The target was a DUF4189 domain-containing protein from Rhodobacterales, possibly a single domain of the full protein.

Target sequence: MKKIIRATALTLSFAFAATPLLAGGLGFEPVAPEGLDAKAGQMVQALQDGMPGQMSAFEAQGFGYYGAIAVPKGIDLKPELLSSVANLDSRDAAATGVLDACKLQTGTDCTVIGYLVPADG

Its site was largely hydrophobic, combining a helical wall (M43, A46, L47, G50, M51, F58) with strand residues (I69, S84, V85, L116). P79 and E80 lay on one rim, Q61 and F63 on another. The starting binder, an 89-residue miniprotein, laid its first helix across this surface.

Starting sequence: SELVEDMFDFIMINMLKHDLSRPTRGFEAEFDREALKPRKGRKARIEVFSEMLKEARENPGGTATFSVPAKDGGKEFEVRVRIEPPPPQ

Here is the predicted structure of the unmutated complex.
């Protein structure tokens, strides 16, 4: 089964007249993390500050709400240790899914640091 | 800020990994490589994404293993991808 996201199915010139939307459909909701040391907290803050500007890039790749991002507690945080989910049915499904994935990947307890949500909240 | 950009890339990789690891609901995705061209390290990761998606679409239920290149002298990150076949319905 295919979902064609590009306007290429529109054959070029008419697609430019029919799109794009001025406001994106994807927003980022930061969550204050629990149980991180100062170094990990700084990395998380930098990520949270940058995520709103990235929502169009995530949407272009087919990742949308509801999603979540989590990090492990109590270990040295590196970018490859971030866990994430997208395109789930609810915030609660995203939180459960990302915490489960993070625990499975890292063997440690994790904390949610943000959600992918509909752009207006 | 290379660190933050690396974090964005791994978030996308892990979203893809998670999406491919659960039962398919008939979902397919198509990457636009031109939209993701602007950085050297990012271009390489997008090529890995494209191979992962093509392999996963062509081999449902199979396992594909990819090395995700680290930016400038970092260690490669290995990703295993498995698309679950759709449930019988």
């Amino acid at each position: 089964m295919k979902k064609i996201i590009r306007a290429t199915a529109l054959t070029l010139s008419f697609a430019f007249a029919a799109t794009p939307l001025l406001a994106g459909g994807l927003g980022f909701e930061p969550v204050a993390p629990e149980g991180l040391d100062a170094k990990a907290g700084q990395m998380v803050q930098a990520l949270q500050d940058g995520m709103p500007g990235q929502m169009s890039a995530f949407e272009a790749q087919g990742f949308g709400y509801y999603g979540a991002i989590a990090v492990p507690k109590g270990i040295d945080l590196k970018p490859e240790l971030l866990s994430s989910v997208a395109n789930l049915d609810s915030r609660d499904a995203a939180a459960t899914g990302v915490l489960d994935a993070c625990k499975l990947q890292t063997g440690t307890d994790c904390t949610v640091i943000g959600y992918l949500v509909p752009a207006d909240g | 800020s290379e660190l933050v950009e690396d974090m964005f890339d791994f978030i996308m990789i892990n979203m893809l990994k998670h999406d491919l690891s659960r039962p398919t609901r008939g979902f397919e995705a198509e990457f636009d490589r031109e939209a993701l061209k602007p950085r050297k390290g990012r271009k390489a990761r997008i090529e890995v994404f494209s191979e992962m998606l093509k392999e996963a679409r062509e081999n449902p239920g199979g396992t594909a293993t990819f090395s995700v290149p680290a930016k400038d002298g970092g260690k490669e990150f290995e990703v295993r991808v498995r698309i679950e076949p759709p449930p019988p319905q």

All structures and binding outcomes described here were computed by structure prediction, not measured. Mutations always refer to the binder, and each design was compared with its parent sequence, the best found up to that point.

## Design 1: F8D, F27Y

Binder F8 packed against target L47, G50, M51 and Q54, while strand residue F27 made no steady contact. The design ranked worse, and no reliable pose emerged. Placing a charged aspartate against a nonpolar wall was the likely cost, although F27Y was not tested separately.

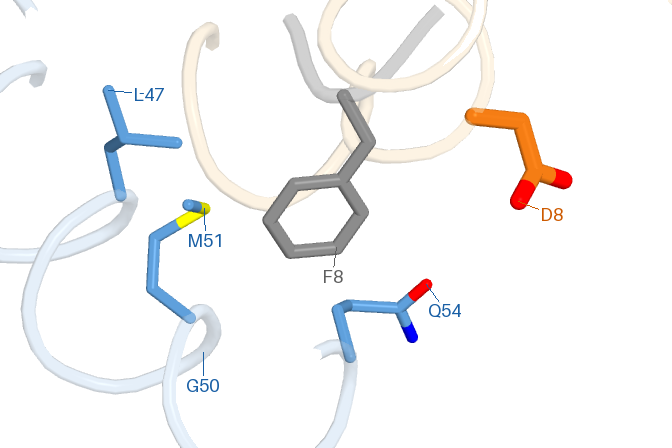
F8D, overlaid on the parent pose, beside target L47, G50, M51 and Q54, with the old side chain gray, the new one orange and target residues blue. In every panel, a dashed line is a polar contact in that particular model; the discussion ignores those that don't recur across predictions.

## Design 2: R22M, E28T

Binder R22 hydrogen-bonded to the backbone of target N87, and E28 had no stable partner. The predicted ranking was essentially unchanged, so the parent was kept. In a shifted pose, M22 packed on target L88, perhaps offsetting the lost bond, while T28 stayed free.

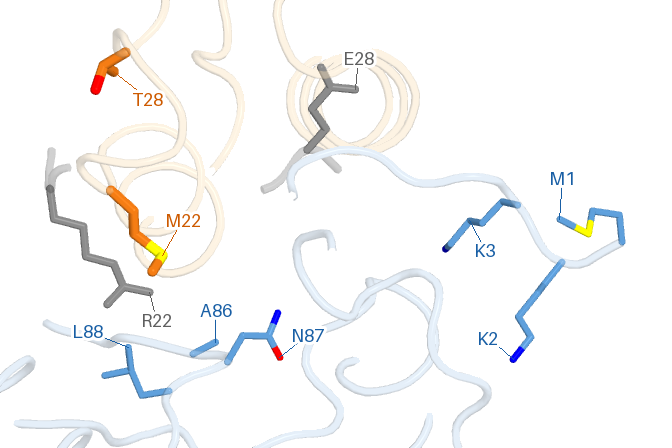
R22M and E28T with target M1, K2, K3, A86, N87 and L88.

## Design 3: F27H, F77H

Both phenylalanines sat in binder strands without lasting target contact. Replacing them was predicted to be harmless but brought no gain, and neither mutation was kept. The pose moved, yet neither histidine engaged the target, suggesting that these positions mattered little to the interface.

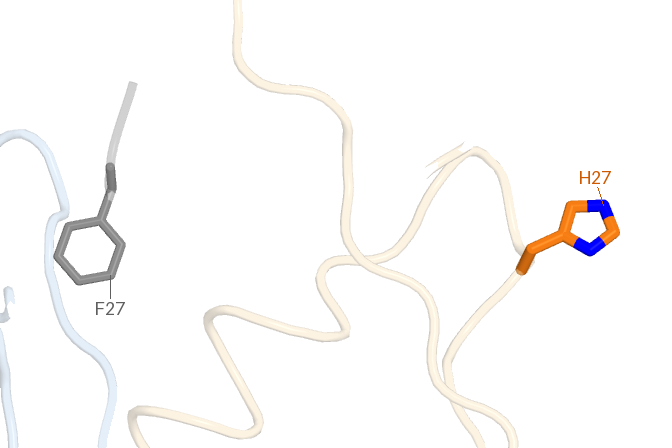
F27H, with the parent overlaid on the new pose and no target residue close enough to draw.

## Design 4: I11V, D19E, R22M, P86L

Binder I11 packed on target L47, F58, I69, L82 and S84, with a backbone hydrogen bond involving S84. R22 bonded to target N87, whereas D19 and P86 had no steady contacts. This design came out far ahead in the prediction and became the parent sequence.

The pose shifted, and V11 kept target L47, F58, I69 and the S84 bond. E19 reached target F63, L86 touched target T11, and M22 lay free. A smaller residue at 11 may have let the helix settle differently, but no single mutation could be credited.

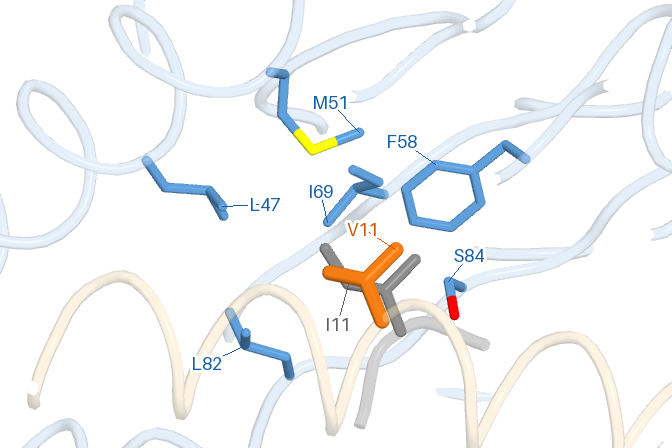
I11V among target L47, M51, F58, I69, L82 and S84.

## Design 5: F8I, F10N, E28Q, L86Y

Binder F8 lay on the helical wall and F10 on target P79 and E80. E28 grazed target I5, and L86 touched target T11. The variant scored far below its parent. As the pose moved, I8 lost target L47 and M51 while reaching F58, N10 kept only P79, and Q28 and Y86 made no steady contact. Reduced hydrophobic coverage probably contributed.

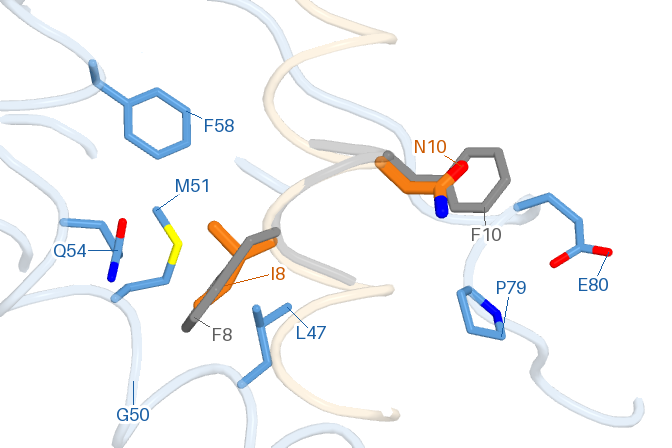
F8I and F10N with target L47, G50, M51, Q54, F58, P79 and E80.

## Design 6: V4L, P23R, E28T

Binder V4 rested on target A46, P23 had no steady partner, and E28 brushed target I5. Together the mutations were expected to enhance affinity, and all were carried forward. L4 still met target A46 in a shifted pose, while R23 and T28 were unengaged. These contacts did not explain the gain, although removing a proline may have steadied the first helix.

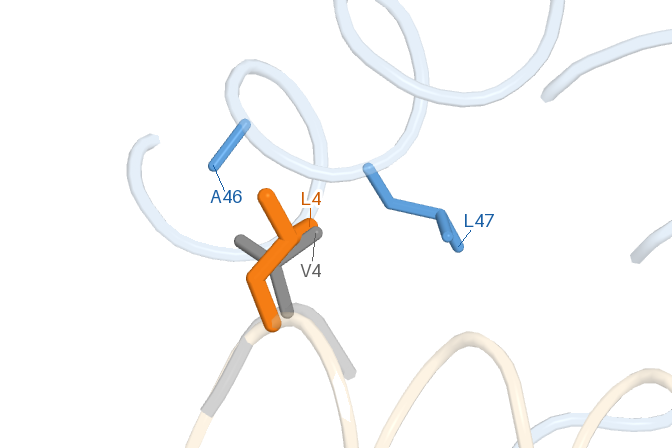
V4L beside target A46 and L47.

## Design 7: L16F, E19N

Binder L16 and E19 both packed on target F63, and E19 also hydrogen-bonded to target N87. The pair ranked far worse. F16 still touched target F63, but the shorter N19 only skimmed F63 and N87. In the altered pose, the binder's second helix lost its contacts from S50 and R57 to target Q61, and from L53 to target F63. Added bulk or lost reach may have unsettled this rim.

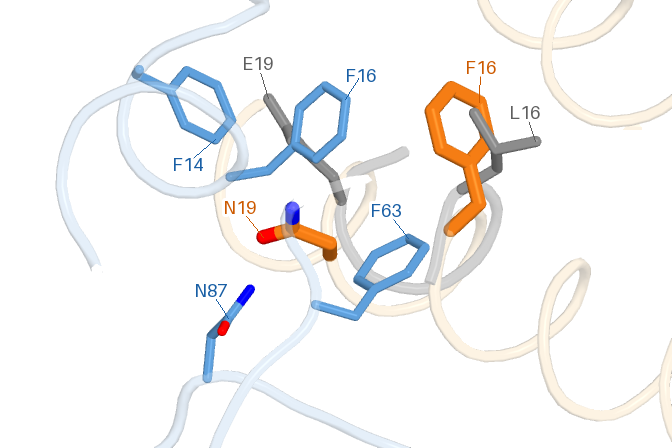
E19N and L16F near target F14, F16, F63 and N87, with the parent overlaid on the new pose.

## Design 8: F10I, K17E, F31Y

Binder F10 covered target P79 and E80, while K17 and F31 had no steady contacts. The design fell behind in the prediction. I10 retained both partners and added target L82, E17 and Y31 stayed unengaged, and binder L4 lost target A46. The contacts offered no clear cause.

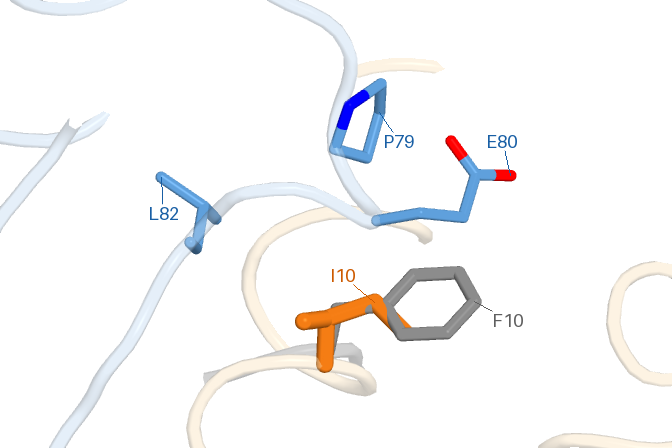
F10I with target P79, E80 and L82.

## Design 9: L4M, D6S, M15V

Binder L4 touched target A46, and D6 touched target P79. M15 lay among target F58, F63, S84, V85, A86 and L116. The mutations were predicted to be harmful. M4 and S6 kept their partners, but V15 no longer reached target L116, and the binder lost its E19 bond to target N87 and its R57 contacts with target G62. Valine, short and less suited to helices, probably filled this pocket less well.

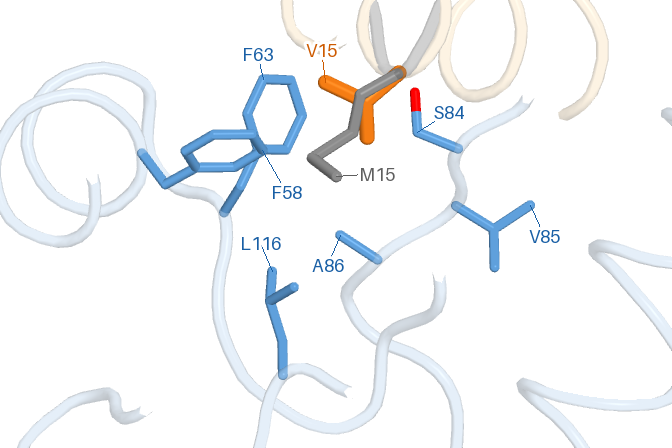
M15V among target F58, F63, S84, V85, A86 and L116.

## Design 10: N14D, S50N

Binder N14 hydrogen-bonded to the backbone of target L82, and S50 to target Q61. A large reduction in affinity was predicted. D14 bonded instead to the backbone of target S84, and although N50 held Q61, the pose shifted and binder E19 and L53 left target F63. Aspartate lacks asparagine's side-chain hydrogen-bond donor, which may have pulled the helix out of register.

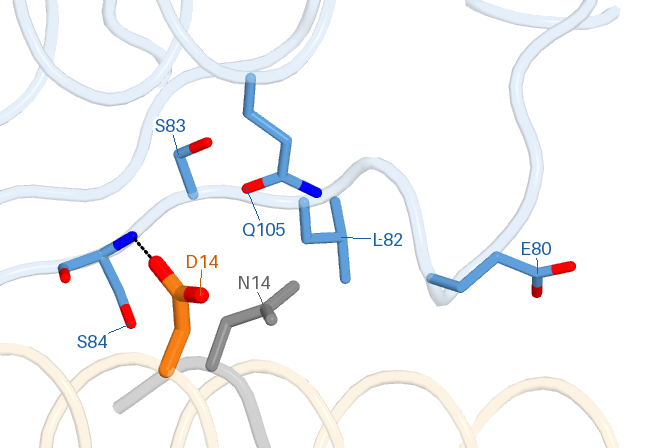
N14D with target E80, L82, S83, S84 and Q105.

## Design 11: M12I, R57S

Binder M12 packed on target A57, F58, Q61 and F63, while R57 bonded to the backbone of target Q61 and G62. This combination came out far behind in the prediction. In the new pose, I12 kept only target F58 and F63, S57 made no steady contact, and binder S50 and L53 also lost their hold. Both replacements seemed too short to secure this rim.

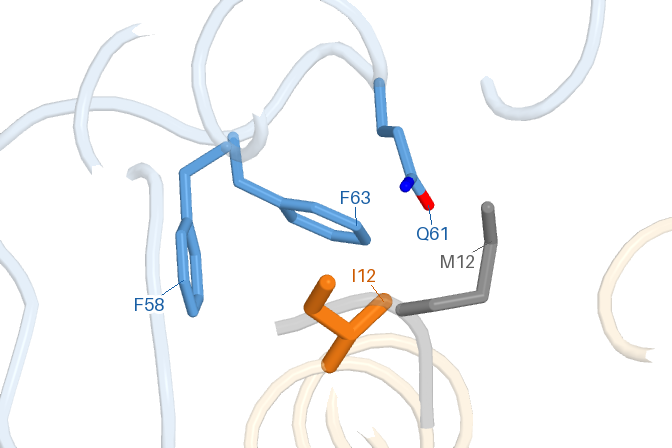
M12I with target F58, Q61 and F63, with the parent overlaid on the new pose.

## Design 12: D6N, F8S, F10Y, R57M

Binder D6 and F10 sat at target P79, F8 on the helical wall, and R57 at target Q61 and G62. The result ranked far below the parent. N6 and Y10 preserved their contacts as the pose shifted, but S8 held only target Q54, now with a hydrogen bond, and M57 merely grazed target I5, R6 and A7. A new polar bond apparently could not make up for the lost ring and arginine.

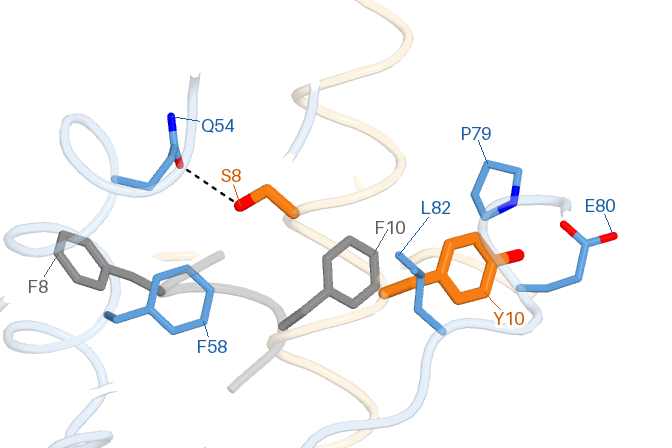
F8S and F10Y with target Q54, F58, P79, E80 and L82, with the parent overlaid on the new pose.

## Design 13: F8M, F10D, E19Y

Binder F8 covered the helical wall, F10 met target P79 and E80, and E19 bridged target F63 and N87. Affinity was expected to fall sharply. M8 kept all of the phenylalanine's partners. D10 bonded to the backbone of target E80 but brought like charges together, Y19 only brushed target N87, and binder R57 lost its bonds. Repulsion and a weakened rim were both plausible causes.

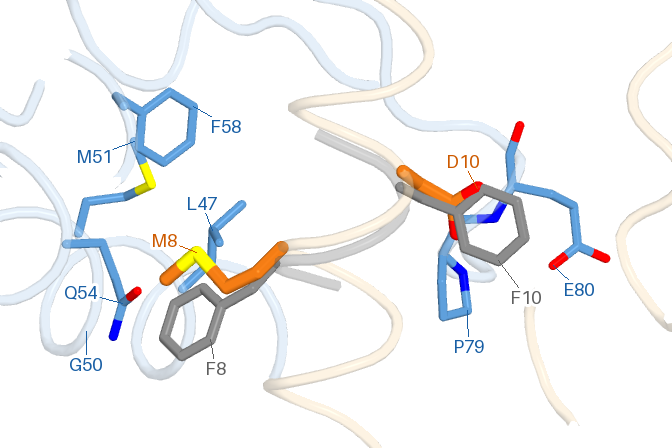
F8M and F10D with target L47, G50, M51, Q54, F58, P79 and E80.

## Design 14: D6A, F10I

Binder D6 packed on target P79, and F10 on target P79 and E80. The design scored above its parent and replaced it. A6 and I10 kept the same partners. Alanine favors helices and removed a negative charge from the vicinity of target E80, which may have helped. Because F10I also appeared in design 8, that setback probably involved K17E or F31Y, unless isoleucine needed A6 alongside it.

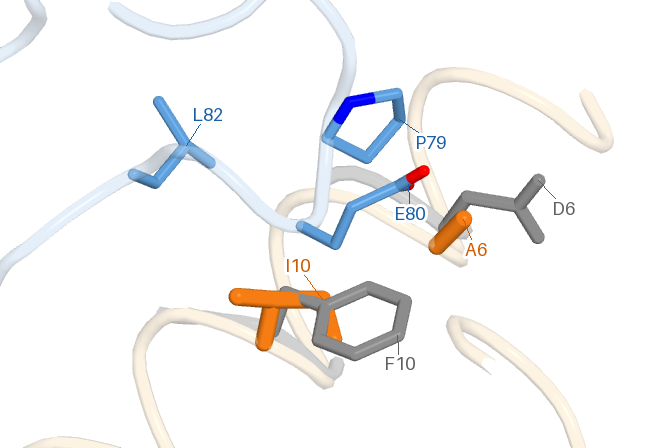
F10I and D6A with target P79, E80 and L82.

## Design 15: F8Y, L16Q

Binder F8 packed on target L47, G50, M51 and Q54, and L16 on target F63. The variant ranked worse. Both replacements retained their partners and added hydrogen bonds, Y8 to the backbone of target G50 and Q16 to target Q61, while binder R39 left target P79. The new bonds may not have repaid the cost of stripping water from polar groups.

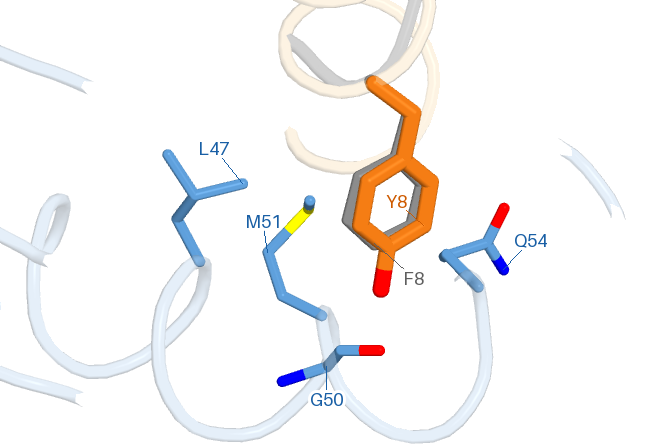
F8Y against target L47, G50, M51 and Q54, with the parent overlaid on the new pose.

## Design 16: F8L, N14V

Binder F8 spanned the helical wall, and N14 bonded to the backbone of target L82. The prediction placed this design far behind. L8 lost target G50 and M51, and V14 packed on target S83 and S84 without the bond. The pose moved, and binder E19, P38 and R39 lost packing contacts. As in design 10, removing the asparagine may have let the helix slip, here with a smaller residue at 8.

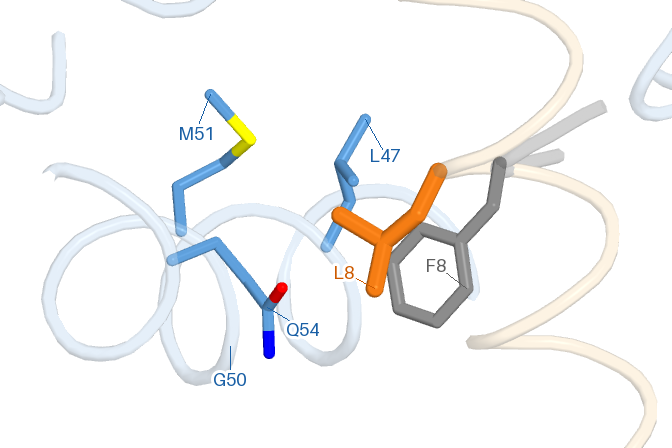
F8L against target L47, G50, M51 and Q54.

## Design 17: L4V, I10F, V11I, E47A

Binder L4 grazed target A46 and L47, and I10 packed on target P79 and E80. V11 met target F58 and I69, while E47 had no steady partner. Restoring three starting residues along with E47A was predicted to be harmful. V4 touched target A46, F10 kept its partners, and A47 remained free. I11 added target L47 and L82, but farther along the binder H18, E19 and L53 each lost a contact. Extra central bulk may have tilted the helix.

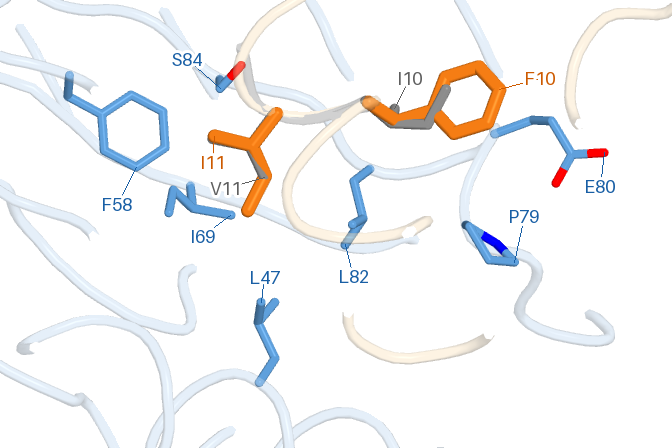
V11I and I10F with target L47, F58, I69, P79, E80, L82 and S84.

## Design 18: L53K, R57N

In the binder's second helix, L53 packed on target F63, and R57 bonded to the backbone of target Q61 and G62. The design ranked far worse. K53 barely reached target Q61 and G62, N57 made no steady contact, and binder E19, P38 and R39 lost packing. Lysine was probably a poor cover for the aromatic ring, and asparagine too short to replace arginine.

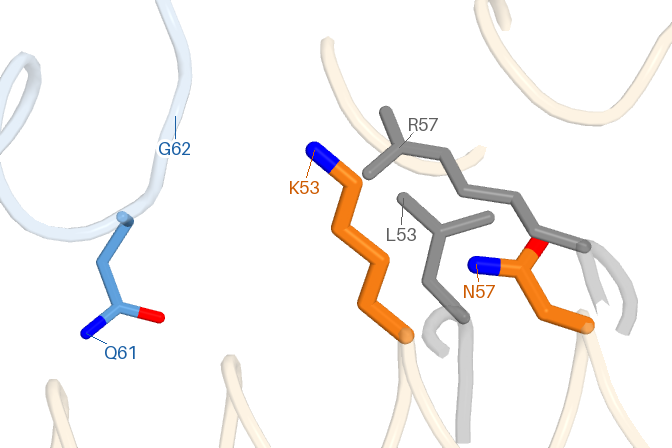
R57N and L53K near target Q61 and G62, with the parent overlaid on the new pose.

## The final design and its interface

The best was design 14, which ranked far above the start and had a confidently predicted interface. It carried V4L, D6A, F10I, I11V, D19E, R22M, P23R, E28T and P86L.

Final sequence: SELLEAMFDIVMINMLKHELSMRTRGFTAEFDREALKPRKGRKARIEVFSEMLKEARENPGGTATFSVPAKDGGKEFEVRVRIEPLPPQ

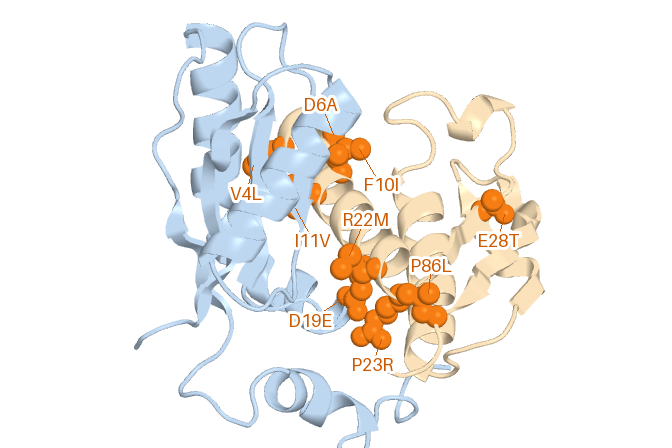
The final complex, with the target pale blue, the binder pale orange and side chains that differ from the start as orange spheres.

Because mutations came in groups, preferences at individual positions remained inferences. The predictions favored a hydrophobic face on the binder's first helix: L3 and M7 at target M43 and P79, phenylalanine at 8 against target L47, G50 and M51, and a compact valine at 11 over target F58 and I69. Long methionines at 12 and 15 suited target F58 and F63, and uncharged A6 and I10 suited the rim at target P79 and E80.

Around this core, the predictions favored N14 bonding to the backbone of target L82, E19 reaching target N87, and binder L16 and L53 covering target F63. From the second helix, S50 and R57 held target Q61, with R57 also reaching G62. They argued against replacing binder F8, N14 or R57, shortening either central methionine, bringing an acid close to target E80, or adding polar groups to nonpolar contacts for the sake of a hydrogen bond.